The binder covers a largely helical surface of the target, a serine-threonine/tyrosine-protein kinase catalytic domain-containing protein from the BOP clade of grasses. A hydrophobic patch on these helices is bordered by a loop and a few acidic side chains.

Target sequence: RSCSTKTCGYMSPEYVLKGVFSVKSDVYSFGVLLLETVSGSKISSVHLKADFSSIIAYAWSLWKDGNTKDFVDSSIVGSFSLNETLRCIHIGLLCVQGSPNARPLVSSIVSFLEN

The starting design is a 93-residue minibinder: QAFFIPPNLKYGLAFVETKNNVSIYDKNMKTLAAISKPGDKSFTAAEKLKALFKLLRLMAKIEEELDEEEPFKYRPISDKHKKWFAKIEKLAQ

Here is the predicted structure of the unmutated complex.
């Protein structure tokens, strides 16, 4: 088992630190990819090294401050409503929680995004 | 160079990062999705997000097949996982 800085961002904490995984590990990896995708070029300009701990903290601070436009890729803004975009960011943040039990089930994610 | 995220071999996915994309493979080494990284102009972030919604629905189908306790069960990394990774690494190149 080896980890590079590029791949470690997608690996769940329990995999990296304890060498264990679960279905919730896939939820974590999905959450990372979701946040990265919504941010697109914006995340590259803020965090060139792909240190995802910093990206999570950055997304969370922007969410709390109401400054989500600074996080969101311009193509997302043009293609999705603000409400849809906020749901994606919120779900992404829930998925990347450190505790696997705190992460939502996939069925809950689908229900949340479709409503 | 390929980078690996371990799958749950029975019900999980491998998230494999290469230079240009993140490819998602199922337990049978079949590609379910490929999401271009920011340096790839082939797809917009919006198009990539729509692909993630399709991946999410596939993940939901996998979850439906699991016992209710399965999402809370932890599994160690095994030699079978390492062999599976080696095969996926070759496919991702």
């Amino acid at each position: 088992r080896s980890c590079s800085t590029k791949t470690c961002g997608y690996m769940s904490p329990e995999y990296v630190l304890k060498g264990v995984f679960s279905v919730k590990s896939d939820v974590y990896s999905f959450g990372v990819l979701l946040l990265e995708t919504v941010s697109g070029s914006k995340i590259s300009s803020v965090h060139l090294k792909a240190d995802f701990s910093s990206i999570i903290a950055y997304a969370w601070s922007l969410w709390k401050d109401g400054n989500t436009k600074d996080f969101v890729d311009s193509s997302i803004v043009g293609s999705f409503s603000l409400n849809e975009t906020l749901r994606c960011i919120h779900i992404g943040l829930l998925c990347v929680q450190g505790s696997p039990n705190a992460r939502p089930l996939v069925s809950s994610i689908v229900s949340f995004l479709e409503n | 160079q390929a980078f690996f995220i371990p799958p749950n071999l029975k019900y999980g996915l491998a998230f494999v990062e290469t230079k240009n994309n993140v490819s998602i493979y199922d337990k049978n080494m079949k590609t379910l999705a490929a999401i271009s990284k920011p340096g790839d102009k082939s797809f917009t972030a919006a198009e990539k997000l729509k692909a993630l919604f399709k991946l999410l629905r596939l993940m939901a189908k996998i979850e439906e097949e699991l016992d209710e306790e399965e999402p809370f069960k932890y599994r160690p990394i095994s030699d079978k996982h390492k062999k599976w990774f080696a095969k996926i690494e070759k496919l991702a190149q």

The binder's first helix lies across target Phe30, Leu33, Ile76, Phe80 and Val110, while a later loop runs alongside target Gly19 to Ser22. All structures and outcomes here are model predictions, which experiments might not bear out. Each variant is built from and compared with the parent, the best design up to that point.

## L49M

Binder Leu49, in the first helix, packs against target Val38, Ile76, Phe80 and Cys88. With methionine there, predicted affinity is essentially unchanged, and the parent stays. Met49 keeps those partners and also reaches Leu34 and Thr37, so the pocket seems to accept either hydrophobic shape.

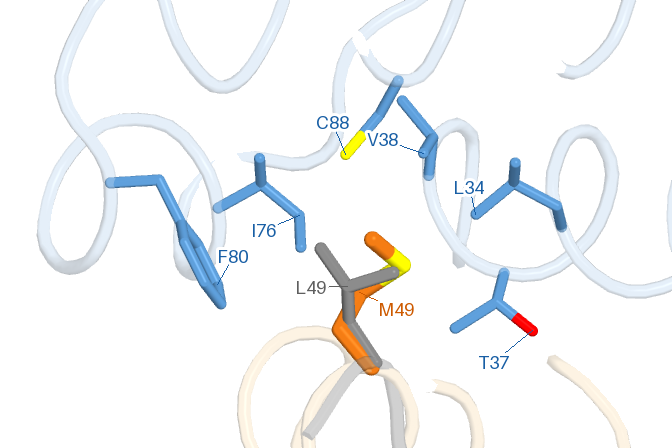
L49M among target Leu34, Thr37, Val38, Ile76, Phe80 and Cys88, with the old side chain gray, the new one orange and target residues blue. These views use one predicted model apiece and draw its polar contacts as dashes; only those that persist from model to model count as bonds in the text.

## F53L

One turn along, binder Phe53 rests on target Phe80, Cys88 and Leu113. The modelled interface is no better or worse with leucine, which is not kept. Leu53 only grazes Phe80 and Leu113, suggesting that the ring's extra reach is dispensable.

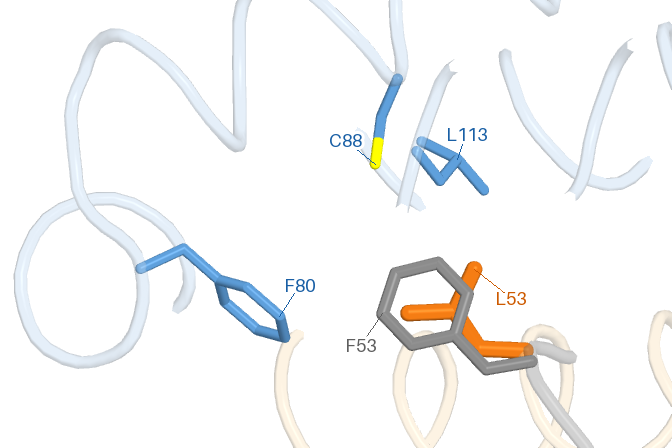
F53L beside target Phe80, Cys88 and Leu113.

## F4V, L13K and F15A

Binder Phe4 is a loop residue without a stable contact. In the first strand, Leu13 makes a backbone hydrogen bond to target Asp26, and Phe15 lies against target Ser29 and Leu33. Together, the mutations are predicted to weaken binding greatly and are discarded. None of the new residues holds onto the target, the binder shifts, and its contacts with target Tyr10 disappear. Losing the strand's anchors is a plausible cause, though no single mutation can be blamed.

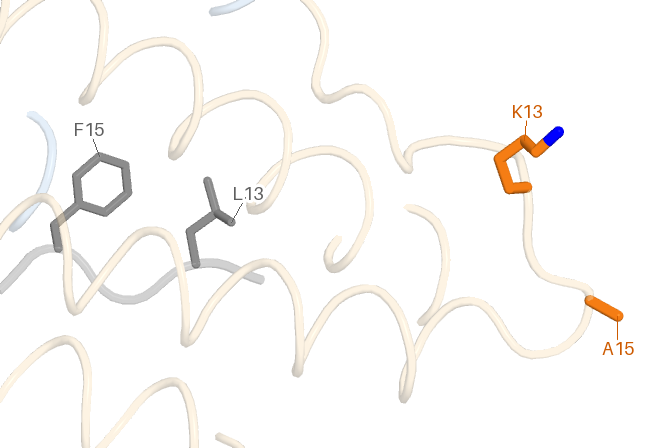
F15A and L13K, with the old binder overlaid on the new pose.

## K10M

Binder Lys10 sits in the N-terminal loop and has no lasting contact with the target. With methionine, the modelled interaction gets stronger, and this variant becomes the parent. Met10 packs against target Phe21, Ser22 and Val23 and makes a backbone hydrogen bond to Asp26. Binder Tyr11 also engages target Asp26 and Val106, although binder Glu17 loses its packing. Removing the charge probably lets the loop settle onto this partly nonpolar surface.

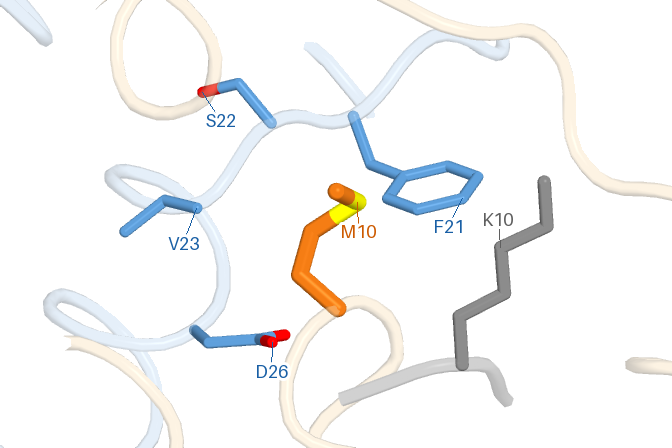
K10M near target Phe21, Ser22, Val23 and Asp26, with the old binder overlaid on the new pose.

## I5V

In the same loop, binder Ile5 touches target Tyr10. Shortening it to valine is expected to hurt, so isoleucine stays. Val5 makes no consistent contact, binder Met10 leaves target Phe21 and Ser22, and binder Tyr11 loses its bond to Asp26. The longer side chain may help hold the whole loop in place.

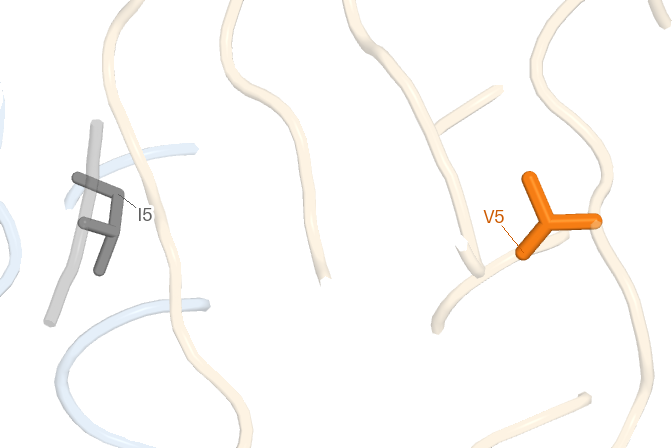
I5V, with the old binder overlaid on the new pose.

## I77A

Binder Ile77, in the later loop, packs against target Tyr15. Alanine makes little difference to predicted binding and is not adopted. Ala77 still touches Tyr15, so this contact apparently needs little bulk.

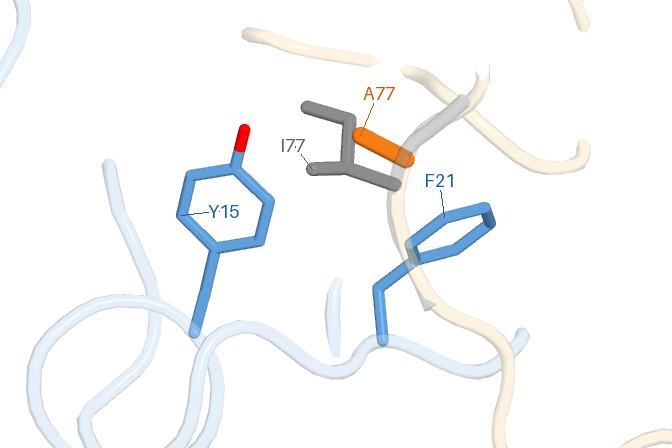
I77A beside target Tyr15 and Phe21.

## P71R

Binder Pro71, in the second helix, lies against target Val23 and Leu105. The modelled interface improves with arginine, which is carried forward. Arg71 packs on Val23 and forms a hydrogen bond with it, backbone to backbone, while binder Phe72 picks up Val23 and Leu105. Proline lacks an amide hydrogen and restricts the chain, so replacing it may allow a better local fit. No salt bridge appears.

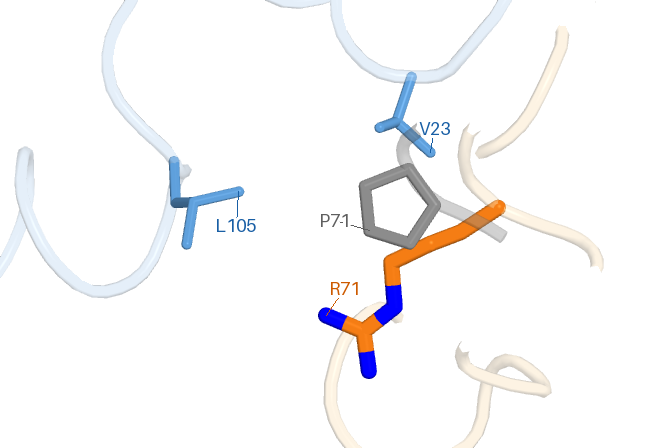
P71R beside target Val23 and Leu105.

## L9Y

Binder Leu9 packs on target Phe21, and its backbone bonds to Asp26. Predicted affinity is lower with tyrosine, and the parent is retained. Tyr9 has no settled contact, and neighbouring Met10 also loses its bond to Asp26. The larger, more polar ring probably does not fit where leucine sits.

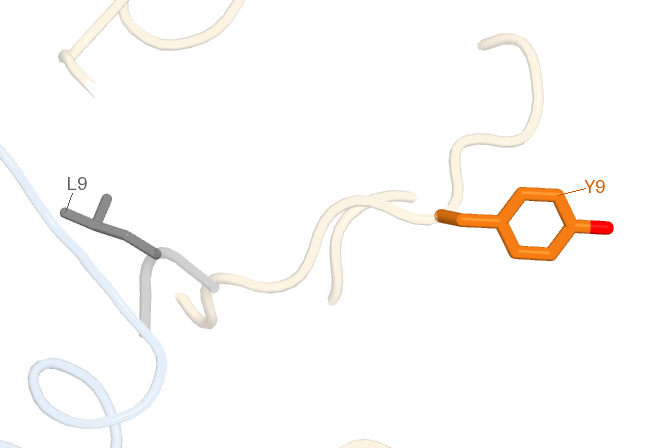
L9Y, with the old binder overlaid on the new pose.

## R71W, R75V and H81L

Binder Arg71 has a backbone bond to target Val23, and Arg75 has one to target Phe21. Both Arg75 and His81, in the third helix, pack on Phe21. The modelled interface deteriorates sharply with these mutations, and they are dropped. Val75 and Leu81 preserve the old contacts, but Trp71 exchanges Val23 for Leu105, and binder Phe4, Ile5 and Leu9 all lose packing. That loosening of the N-terminal loop may contribute, but its source is not isolated.

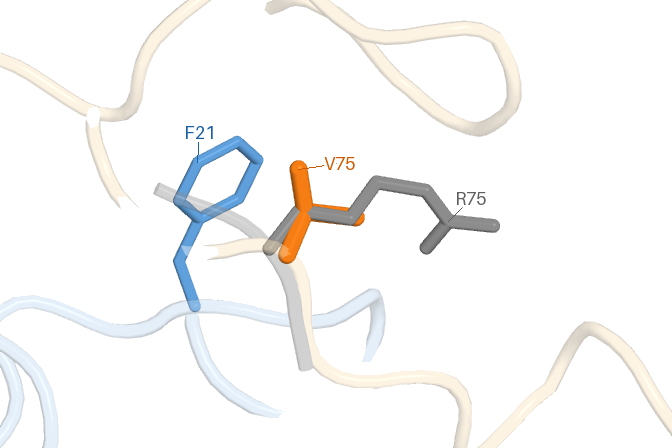
R75V beside target Phe21.

## M10A

Binder Met10 contacts target Phe21, Ser22, Val23 and Asp26. Trimming it to alanine leaves the modelled interaction about as strong, and methionine stays. Ala10 keeps all these contacts, so the earlier gain probably owes more to removing lysine than to methionine's length. Binder Arg71 loses its backbone bond without evident cost, which casts doubt on that bond's importance.

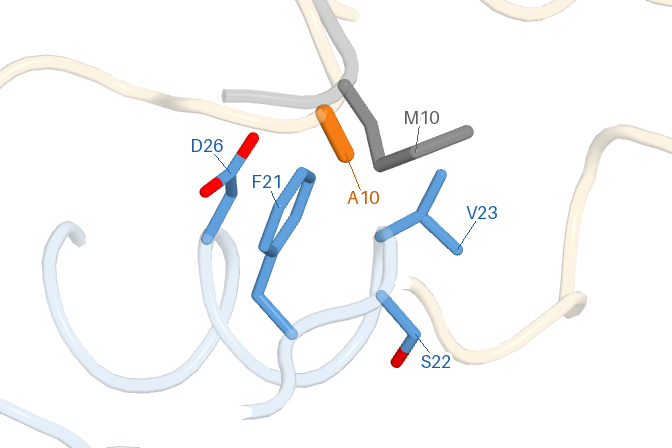
M10A near target Phe21, Ser22, Val23 and Asp26.

## P6G

Binder Pro6 rests on target Thr7 and Tyr10. Glycine is expected neither to help nor to hurt, and the parent stands. Gly6 merely brushes both residues, suggesting that the proline's packing contributes little.

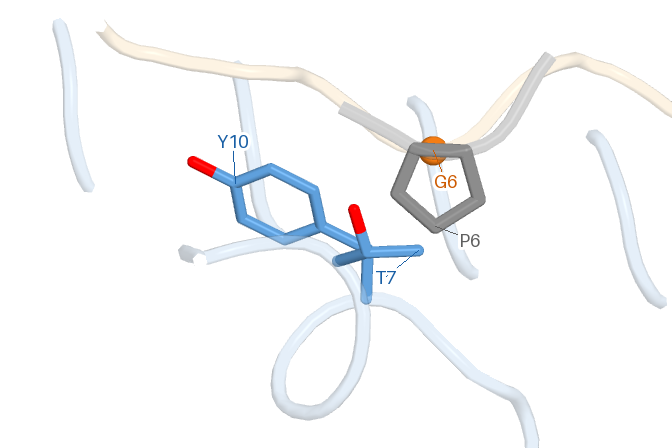
P6G beside target Thr7 and Tyr10.

## I77P

This variant puts proline in place of binder Ile77, the partner of target Tyr15. Predicted affinity holds level, so isoleucine remains. Pro77 touches both Tyr15 and Phe21. As with alanine, the position appears tolerant of different nonpolar shapes.

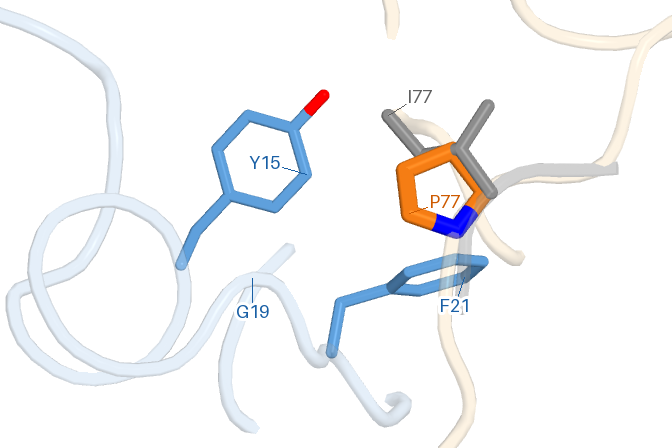
I77P near target Tyr15, Gly19 and Phe21.

## L56Y

In the first helix, binder Leu56 fits against target Phe30, Ile109 and Val110. Tyrosine is predicted to weaken binding and is rejected. Tyr56 reaches Leu34 and Leu113 but loses Val110, and binder Glu63 stops packing on target Val106. The bulky ring and its hydroxyl likely suit this greasy pocket poorly and may nudge the helix.

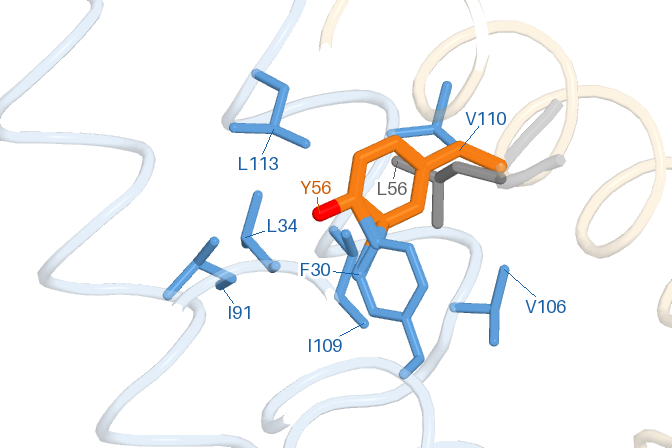
L56Y among target Phe30, Leu34, Val106, Ile109, Val110 and Leu113.

## Y11I, E63D and Y74L

Binder Tyr11 packs on target Val23, Asp26 and Val106, with a backbone bond to Asp26. Glu63, in the first helix, bonds to the backbone of target Val106, and loop residue Tyr74 covers target Val20, Ser22 and Pro100. The modelled interaction gets weaker when all three change, so none is kept. Ile11 moves toward Phe21 and Ser22, binder Gly12 and Leu13 take over the bonding to Asp26, the shorter Asp63 loses its hydrogen bond, and Leu74 hardly reaches the target. Any of these differences could be responsible.

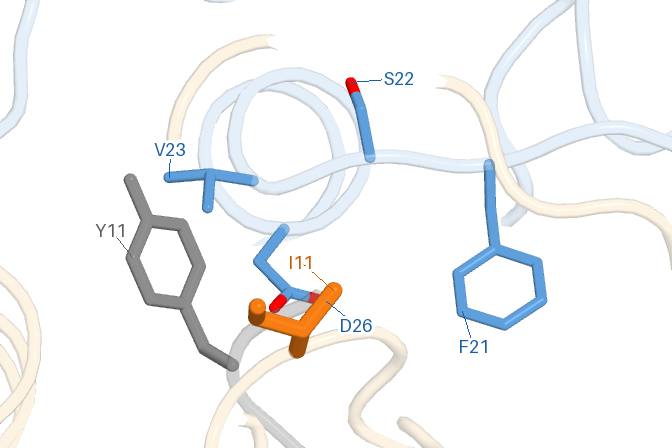
Y11I near target Phe21, Ser22, Val23 and Asp26, with the old binder overlaid on the new pose.

## K50A

Binder Lys50 leans from the first helix onto target Phe80. Alanine has no clear effect on predicted affinity, and lysine stays. Ala50 loses the contact, which therefore seems peripheral.

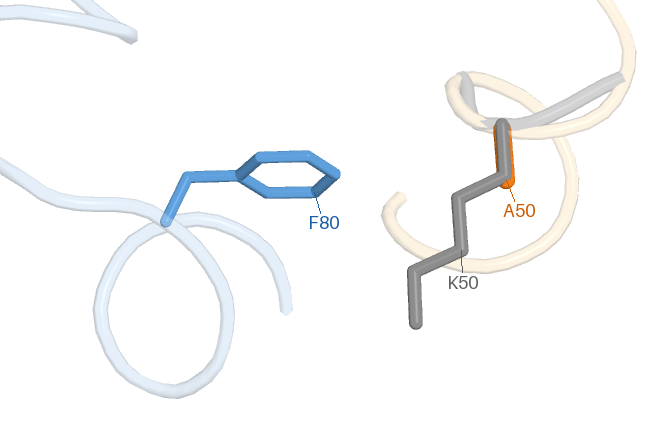
K50A beside target Phe80.

## M10K, Y11Q and A45D

Binder Met10 and Tyr11 both pack near target Val23 and make backbone bonds to Asp26. Ala45, early in the first helix, touches target Asp73 and Ile76, with a backbone bond to Ser75. Predicted affinity is far lower for this combination, which is set aside. Lys10 detaches, Gln11 keeps only Val23, and Asp45 loses the Ser75 bond while placing a negative charge near Asp73. Lysine at position 10 has already fared worse than methionine, and charge repulsion may add to the damage.

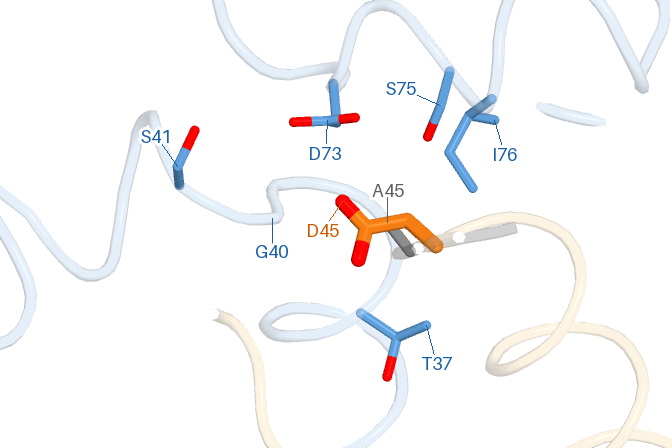
A45D near target Asp73, Ser75 and Ile76.

## R75K, P76K and H81D

Binder Arg75 packs on target Phe21 and bonds to its backbone, Pro76 skims target Gly19 to Phe21, and His81 also packs on Phe21. This set is predicted to strengthen binding and becomes the new parent. Lys75 preserves the old contacts, Lys76 now packs on target Val20, and Asp81 only just reaches Phe21. Binder Arg71 again loses its backbone bond. A less constrained loop with closer contact to Val20 could explain the gain, but the mutations' shares cannot be separated.

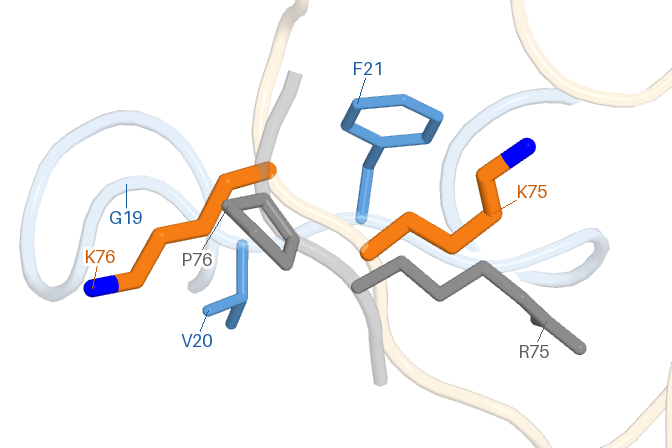
R75K and P76K beside target Gly19, Val20 and Phe21.

## P7Y

Binder Pro7 makes only glancing contact with target Asp26. The modelled interface is much the same with tyrosine, which is not retained. Tyr7 is equally marginal, so the added ring appears to find nothing useful to cover.

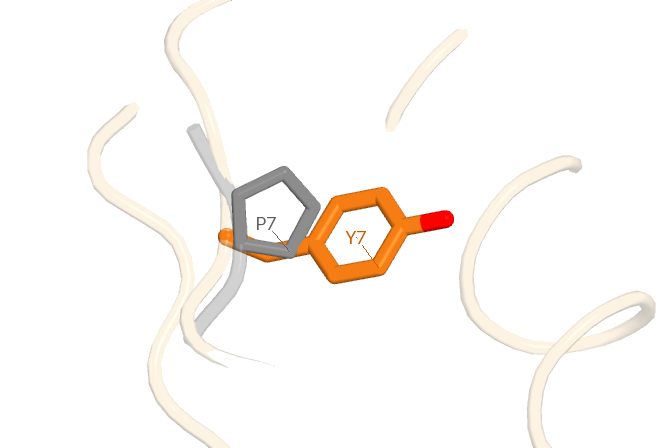
P7Y in the binder's N-terminal loop.

## What the target wants

The best design carries K10M, P71R, R75K, P76K and H81D. Its predicted binding is far stronger than the starting design's, and its interface is modelled with confidence.

Final sequence: QAFFIPPNLMYGLAFVETKNNVSIYDKNMKTLAAISKPGDKSFTAAEKLKALFKLLRLMAKIEEELDEEERFKYKKISDKDKKWFAKIEKLAQ

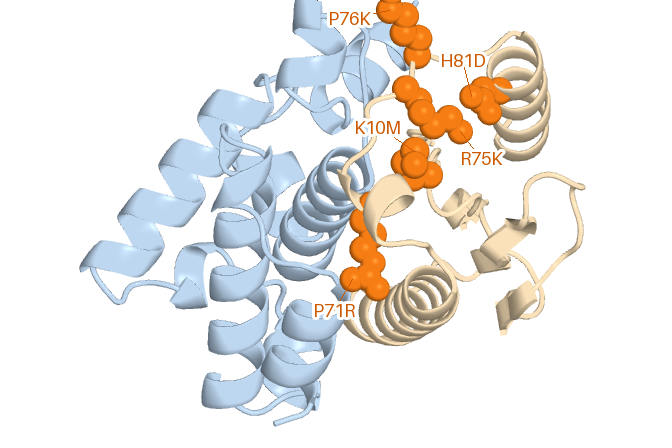
The final complex, with the target pale blue, the binder pale orange and the mutated side chains as orange spheres.

The predictions favor a hydrophobic helix face, made of binder Leu49, Leu52, Phe53, Leu56 and Met59, over the patch around target Phe30, Leu33, Phe80 and Val110. Position 49 tolerates methionine and position 53 leucine, but position 56 prefers leucine to tyrosine. Binder Ala45 and Ala46 hold target Ser75 through backbone bonds, and an acid at position 45, next to target Asp73, is probably best avoided.

They also favor binder residues 9 to 11 lying close enough to bond to target Asp26 through their backbones. That arrangement goes with isoleucine rather than valine at 5, leucine rather than tyrosine at 9, and methionine or alanine rather than lysine at 10. Tyr11 and Phe15 are worth keeping, although they are only changed alongside other residues.

Along target Val20 to Val23, the models prefer arginine to proline at binder position 71 and favor Lys75, Lys76 and Asp81 as a set. The backbone bond from position 75 to target Phe21 persists with every side chain tried. Binder positions 6, 7, 50 and 77 accept the substitutions tested with little predicted effect.